Designing a minibinder against a Thermodesulfobacterium DUF4911 protein

The target is a DUF4911 domain-containing protein from Thermodesulfobacterium, and the sequence used may be just one domain of it.

Target sequence: MRSGYFLVKVNPSQIAFFKFILEGYDHLSSLTILDPKSGLTKIYFYPKNLIFVNDLLEYLKEKLEIEILETSVSFN

The starting minibinder has 89 residues: MAERRPFVYARQKRVGSRRRLIFRVPSNEAVEFLRNMRKLYGGRFLRAERDEDGRFSVVFAISDEYEIAIIVDAPDGLEERLRAVAEEQ

This is the structural model for those sequences.
């Protein structure tokens, strides 16, 4: 699968809201909660959406105490 | 036959008016990765240069707010190929 991902740590109390926002954009990304206690999540996206998802995450940083730990892209 | 390509990791930093997405790419995947990024985002070639650590970088602006840098440990022949792909626009 052609994909990229962000590894993101978010305030655990706001994971549901964070997931709700990201999933509100149809076909943009897929969020998996890796560890709900620490707030570790993984956000998969199609490479064409890299800039849009990055902009969304940067916007949300100020609201949700988000830390982007890793950004990766793979072309198949 | 259907070999999956590894993920290429990126960092971000602000460079002037743009945010730079910096991808460190294994040399054996660098030309194809650059070609894919160029095909996907287009953009304007800015520069290609070797840094003080001996790594080769190619930078292109994809908008007023974003640029992409691809960094690779490159032998001299690969640098010419990377530059050619970057300048095809």
């Amino acid at each position: 699968m052609r994909s990229g991902y962000f590894l993101v740590k978010v305030n655990p109390s706001q994971i549901a809201f964070f997931k709700f926002i990201l999933e509100g954009y149809d076909h943009l990304s897929s969020l998996t909660i890796l560890d709900p206690k620490s707030g570790l999540t993984k956000i998969y996206f199609y490479p064409k959406n890299l800039i849009f998802v990055n902009d969304l995450l940067e916007y949300l940083k100020e609201k949700l105490e988000i830390e982007i730990l890793e950004t990766s892209v793979s072309f198949n | 036959m259907a070999e999956r390509r590894p993920f290429v990791y990126a960092r971000q930093k602000r460079v002037g008016s743009r945010r730079r997405l910096i991808f460190r790419v294994p040399s054996n995947e660098a030309v194809e990765f650059l070609r894919n990024m160029r095909k996907l985002y287009g953009g304007r070639f800015l520069r290609a240069e070797r840094d003080e650590d001996g790594r080769f970088s190619v930078v292109f602006a994809i908008s007023d707010e974003y640029e992409i840098a691809i960094i690779v440990d490159a032998p001299d022949g690969l640098e010419e190929r990377l530059r050619a792909v970057a300048e095809e626009q």

The site on the target comprises a strand from Glu70 to Val73, the tail around Phe75, and the loop and helix running from Pro47 to Glu58. Every structure and every effect on binding described here comes from computation, not experiment. Each variant is built on, and compared with, the best design so far, called the working design.

The first variant puts glycine in place of Ala10, leucine in place of Met37 and arginine in place of Leu40. Ala10 pairs backbones with target Thr71, while the other two lie against target Phe75, Leu40 also reaching Pro47. Predicted binding deteriorates sharply, and no reliable complex emerges. A loosened strand or a charge beside the aromatic ring could be responsible.

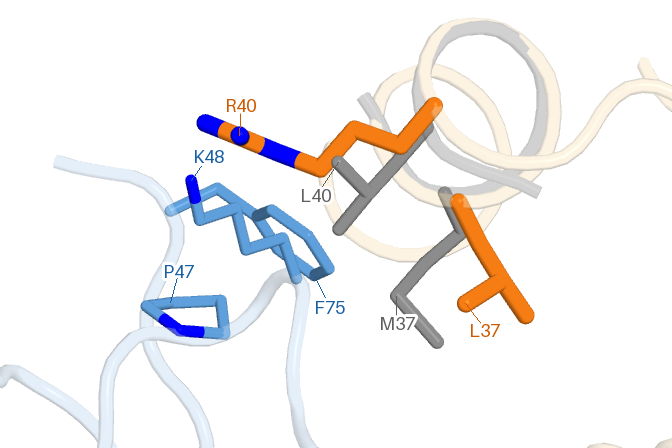
Arginine at binder position 40 and leucine at 37 near target Pro47, Lys48 and Phe75, with old side chains gray, new ones orange and target residues blue. The close-ups each come from a single predicted structure, whose polar contacts are dashed; the text follows the consensus of the predictions, so the two can differ.

Next come valine in place of Pro6, phenylalanine in place of Met37 and threonine in place of Ile62. Pro6 only grazes the target strand, Met37 meets target Phe75, and Ile62 covers target Ile51. Modelled binding suffers badly, with no dependable placement. Crowding at 37 or added polarity at 62 may contribute, but neither is tested alone.

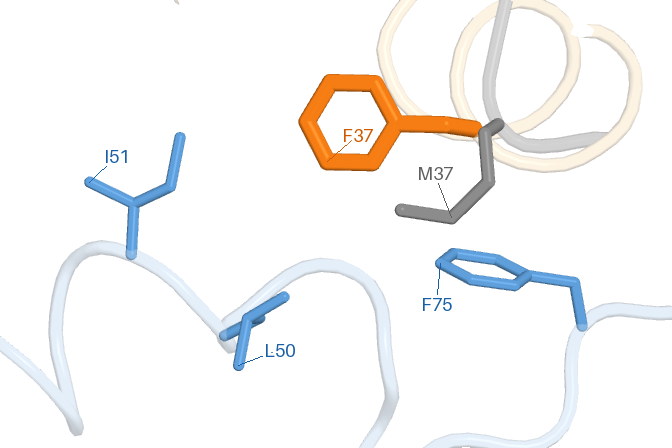
Phenylalanine in place of Met37, with target Leu50, Ile51 and Phe75.

Valine in place of Leu40 shortens the side chain that rests on target Pro47 and Phe75. The computed affinity is improved. Val40 keeps Phe75 and meets target Lys48, while binder Tyr41 reaches Pro47, binder Phe33 reaches target Val73, and binder Val8 adds a hydrogen bond to target Ser72. The smaller residue probably lets the helix settle closer. Val40 joins the working design.

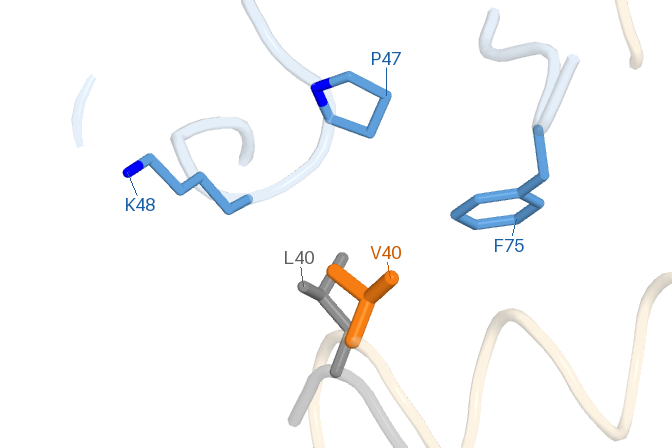
Valine in place of Leu40, with target Pro47, Lys48 and Phe75.

Another variant combines phenylalanine in place of Pro6, leucine in place of Phe7 and glycine in place of Asn36. Pro6 brushes target Ser74, Phe7 spans target residues 3 to 5 and 72 to 74, and Asn36 leans on target Phe75. The prediction is a large loss in affinity, without a trustworthy pose. Two separate contact patches are disturbed at once.

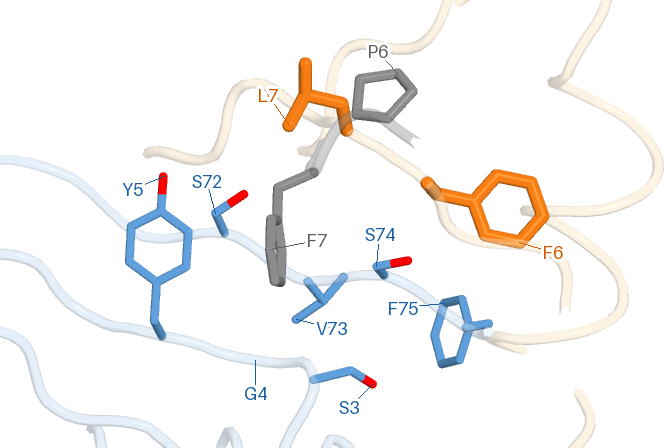
Leucine at 7 and phenylalanine at 6, laid onto the earlier pose, with target Ser3 to Tyr5 and Ser72 to Phe75.

Glycine in place of Asn36 is then tried alone, removing a side chain that touches target Phe75. The binder is expected to bind far less avidly, and cannot be placed with confidence. Glycine gives up that contact and may also weaken the helix.

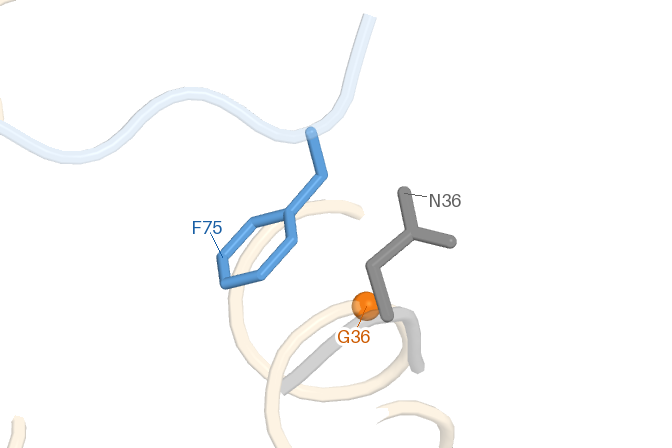
Glycine in place of Asn36, with target Phe75.

Arginine in place of Tyr66 replaces a ring that lies on target Ile51 and Asp55 and hydrogen-bonds to target Asn54 and Asp55. Predicted affinity is greatly reduced, and the pose is unresolved. A positive charge near Asp55 apparently cannot, by itself, make up for the tyrosine.

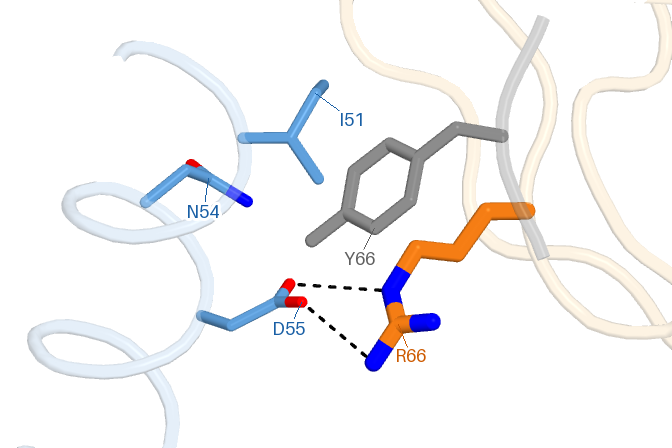
Arginine in place of Tyr66, with target Ile51, Asn54 and Asp55.

The same arginine in place of Tyr66 now comes with leucine in place of Ile62, the neighbouring contact on target Ile51. Modelled binding improves. Both new residues rest on Ile51, and Arg66 forms a salt bridge with target Asp55. Binder Arg19 turns from target Glu58 to Asp55, and binder Phe23 gains target Leu50. Leucine's different branching may make room for the arginine, though leucine is never tested alone. Both substitutions are kept.

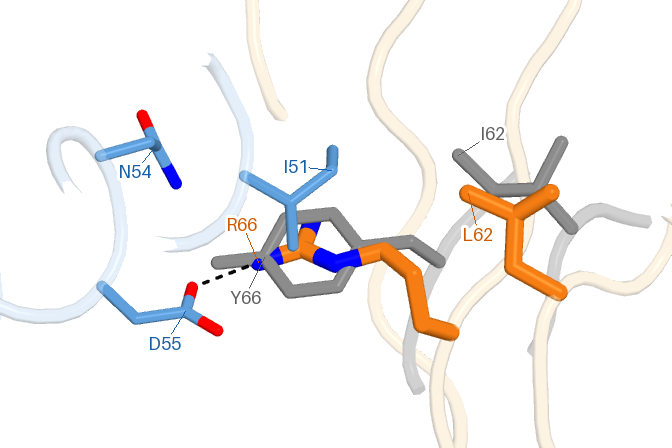
Arginine at 66 and leucine at 62, with target Ile51, Asn54 and Asp55.

The next set is asparagine in place of Phe7, phenylalanine in place of Val40 and threonine in place of Tyr41. Phe7 bridges two target strands, Val40 meets target Lys48 and Phe75, and Tyr41 hydrogen-bonds to the backbone of target Pro47 while touching Leu50 and Phe75. Computed binding suffers heavily, leaving no credible complex. Losing two aromatic contacts and adding bulk at 40 are all plausible causes.

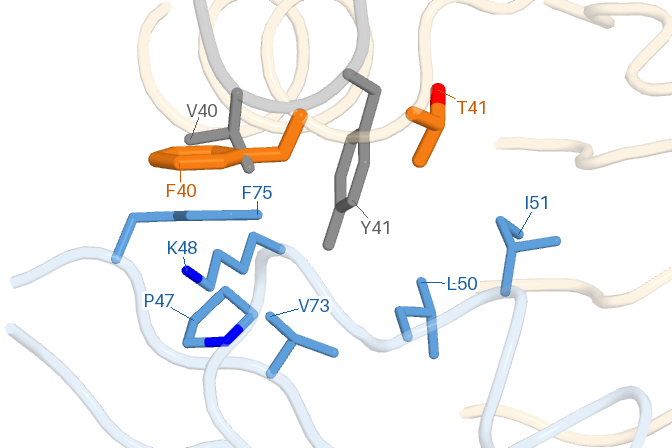
Threonine at 41 and phenylalanine at 40, with target Pro47, Lys48, Leu50, Ile51, Val73 and Phe75.

Glycine in place of Asn36, which still touches target Phe75, returns on the updated working design. Predicted affinity is severely compromised, again with no settled pose. The substitutions at 62 and 66 evidently do not offset it.

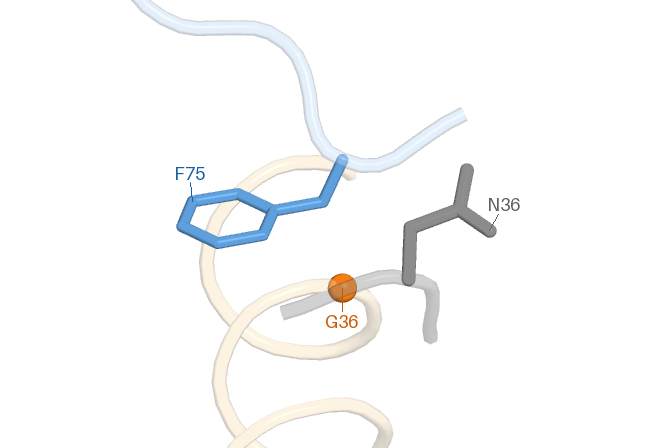
Glycine in place of Asn36, beside target Phe75.

Phenylalanine in place of Pro6 alters a loop position that has no consistent target contact. The model gives a loss in affinity. The binder shifts, so that Phe6 reaches target Phe75 and its backbone bonds to target Ser72 and Val73. Binder Phe7 gains target Glu70 but leaves Ser3, Tyr5 and Val73, so the new contacts seem to cost more than they return.

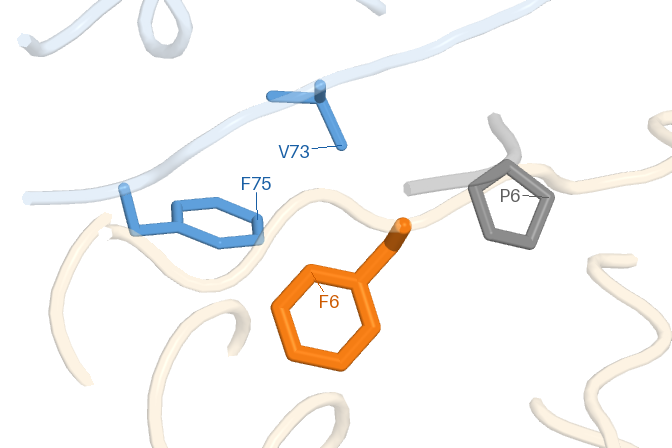
Phenylalanine in place of Pro6, with the old binder laid onto the new pose, near target Val73 and Phe75.

Isoleucine in place of Val8 is paired with histidine in place of Tyr9. The backbone of Val8 bonds to target Ser72 and Val73, and Tyr9 lies over target Glu70 and Ser72. The binder is predicted to hold the target much less avidly, and its position is uncertain. Either change might unsettle the strand pairing.

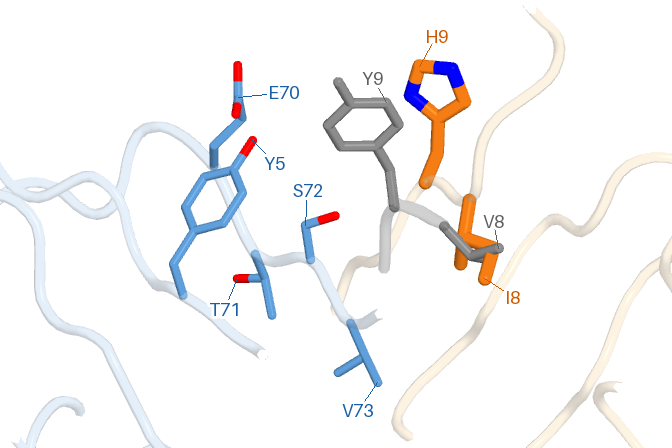
Isoleucine at 8 and histidine at 9, laid onto the earlier pose, with target Tyr5 and Glu70 to Val73.

Leucine in place of Val8 and serine in place of Ala10 change two residues whose backbones pair with the target strand. Computed affinity is much reduced. In a shifted pose, Leu8 only skims the strand, Ser10 touches target Thr71 without the backbone bond, and binder Phe7 loses several contacts. Broken pairing is the likely cost.

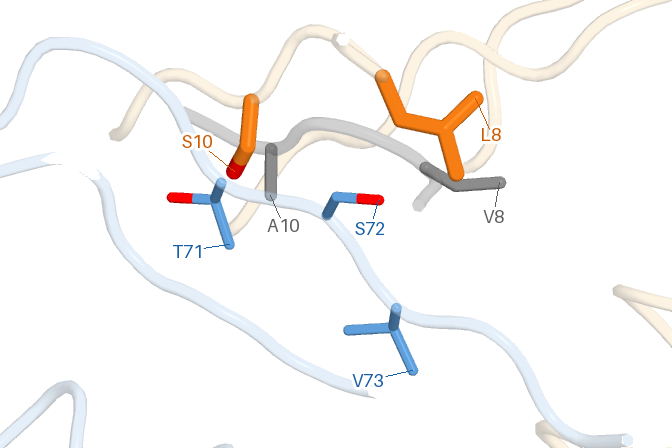
Leucine at 8 and serine at 10, with the old binder laid onto the new pose, near target Thr71, Ser72 and Val73.

Leucine in place of Phe7, on its own, replaces the ring covering target Ser3, Tyr5 and Ser72 to Ser74. Predicted binding deteriorates steeply, with no reliable docking. In this arrangement leucine is probably too small to span both strands.

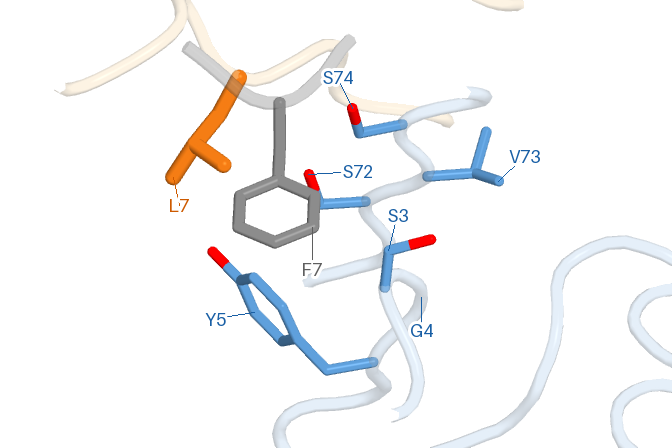
Leucine in place of Phe7, with target Ser3 to Tyr5 and Ser72 to Ser74.

Methionine in place of Val40 lengthens the side chain against target Lys48 and Phe75. Modelled binding suffers greatly, and no clear pose is found. Together with valine's advantage over leucine, this suggests that space here is tight.

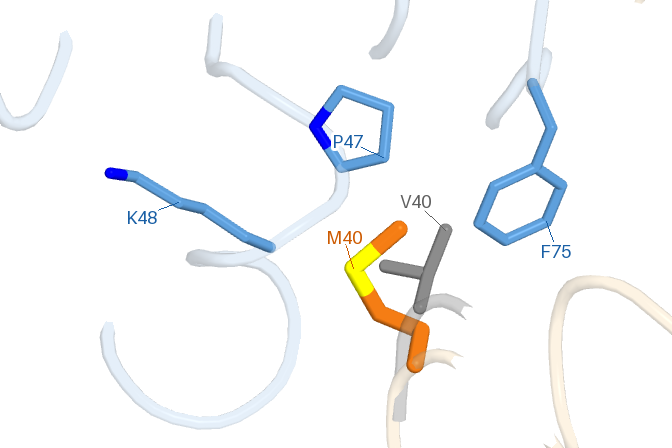
Methionine in place of Val40, with target Pro47, Lys48 and Phe75.

A further variant has asparagine in place of Arg19, alanine in place of Phe33 and glutamate in place of Arg66. Both arginines form salt bridges with target Asp55, and Phe33 touches target Phe75. The expected affinity is badly compromised, and the complex is ill defined. Charge repulsion at Asp55 and lost aromatic packing could each contribute.

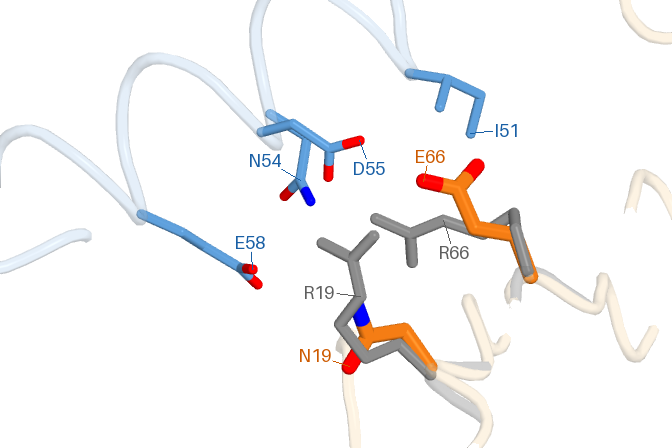
Glutamate at 66 and asparagine at 19, laid onto the earlier pose, with target Ile51, Asn54, Asp55 and Glu58.

Leucine in place of Phe7 and glycine in place of Asn36 are now joined by isoleucine in place of Ala10. The old residues contact the two target strands, target Phe75 and target Thr71, respectively. The prediction is a gain in affinity. The pairing slides, so that binder Val8 bonds to Thr71 instead of target Val73, and binder Pro6 bonds to target Ser72. Ile10 packs against target Phe6, Asn54 and Thr71, Leu7 moves to target Glu70, and Gly36 hardly meets Phe75. Leu7 and Gly36 each fare poorly alone, so Ile10 may anchor a new register that accommodates them, but it is not tested separately. All three are kept.

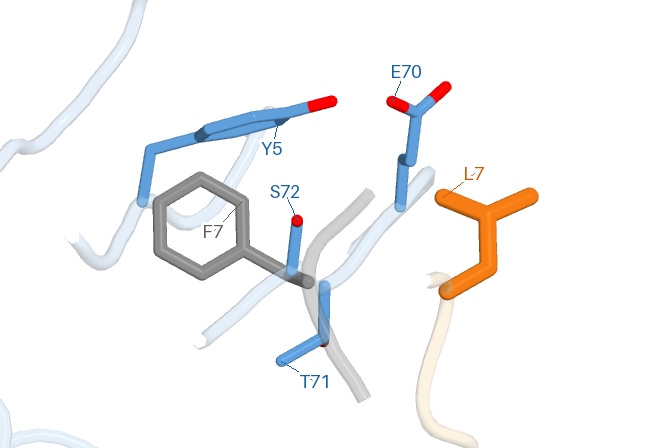
Leucine in place of Phe7, with the old binder laid onto the new pose, near target Tyr5 and Glu70 to Ser72.

This is the best design overall, with a confidently modelled interface and far better predicted binding than the start. It carries Leu7, Ile10, Gly36, Val40, Leu62 and Arg66.

Final sequence: MAERRPLVYIRQKRVGSRRRLIFRVPSNEAVEFLRGMRKVYGGRFLRAERDEDGRFSVVFALSDEREIAIIVDAPDGLEERLRAVAEEQ

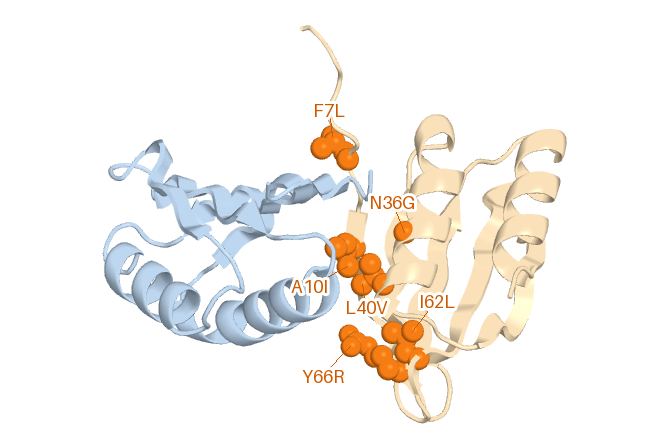
The whole final complex, with the target pale blue, the binder pale orange and side chains that differ from the start as orange spheres.

The predictions favor a binder that pairs its backbone with the target strand at Thr71 and Ser72, with a branched hydrophobic residue at binder position 10 reaching target Phe6 in the shifted register. Target Leu50, Ile51, Val73 and Phe75 call for nonpolar cover, supplied by binder Leu21, Phe23, Phe33, Met37 and Tyr41, the last also hydrogen-bonding to the target backbone. Position 40 is best served by compact valine, and arginine at 66 suits target Asp55 when leucine occupies 62. The predictions disfavor long side chains at 40, phenylalanine at 6, and changes that break the strand pairing without replacing it. Leu7, Gly36 and Arg66 are favored only alongside their partner substitutions, and are best not introduced singly.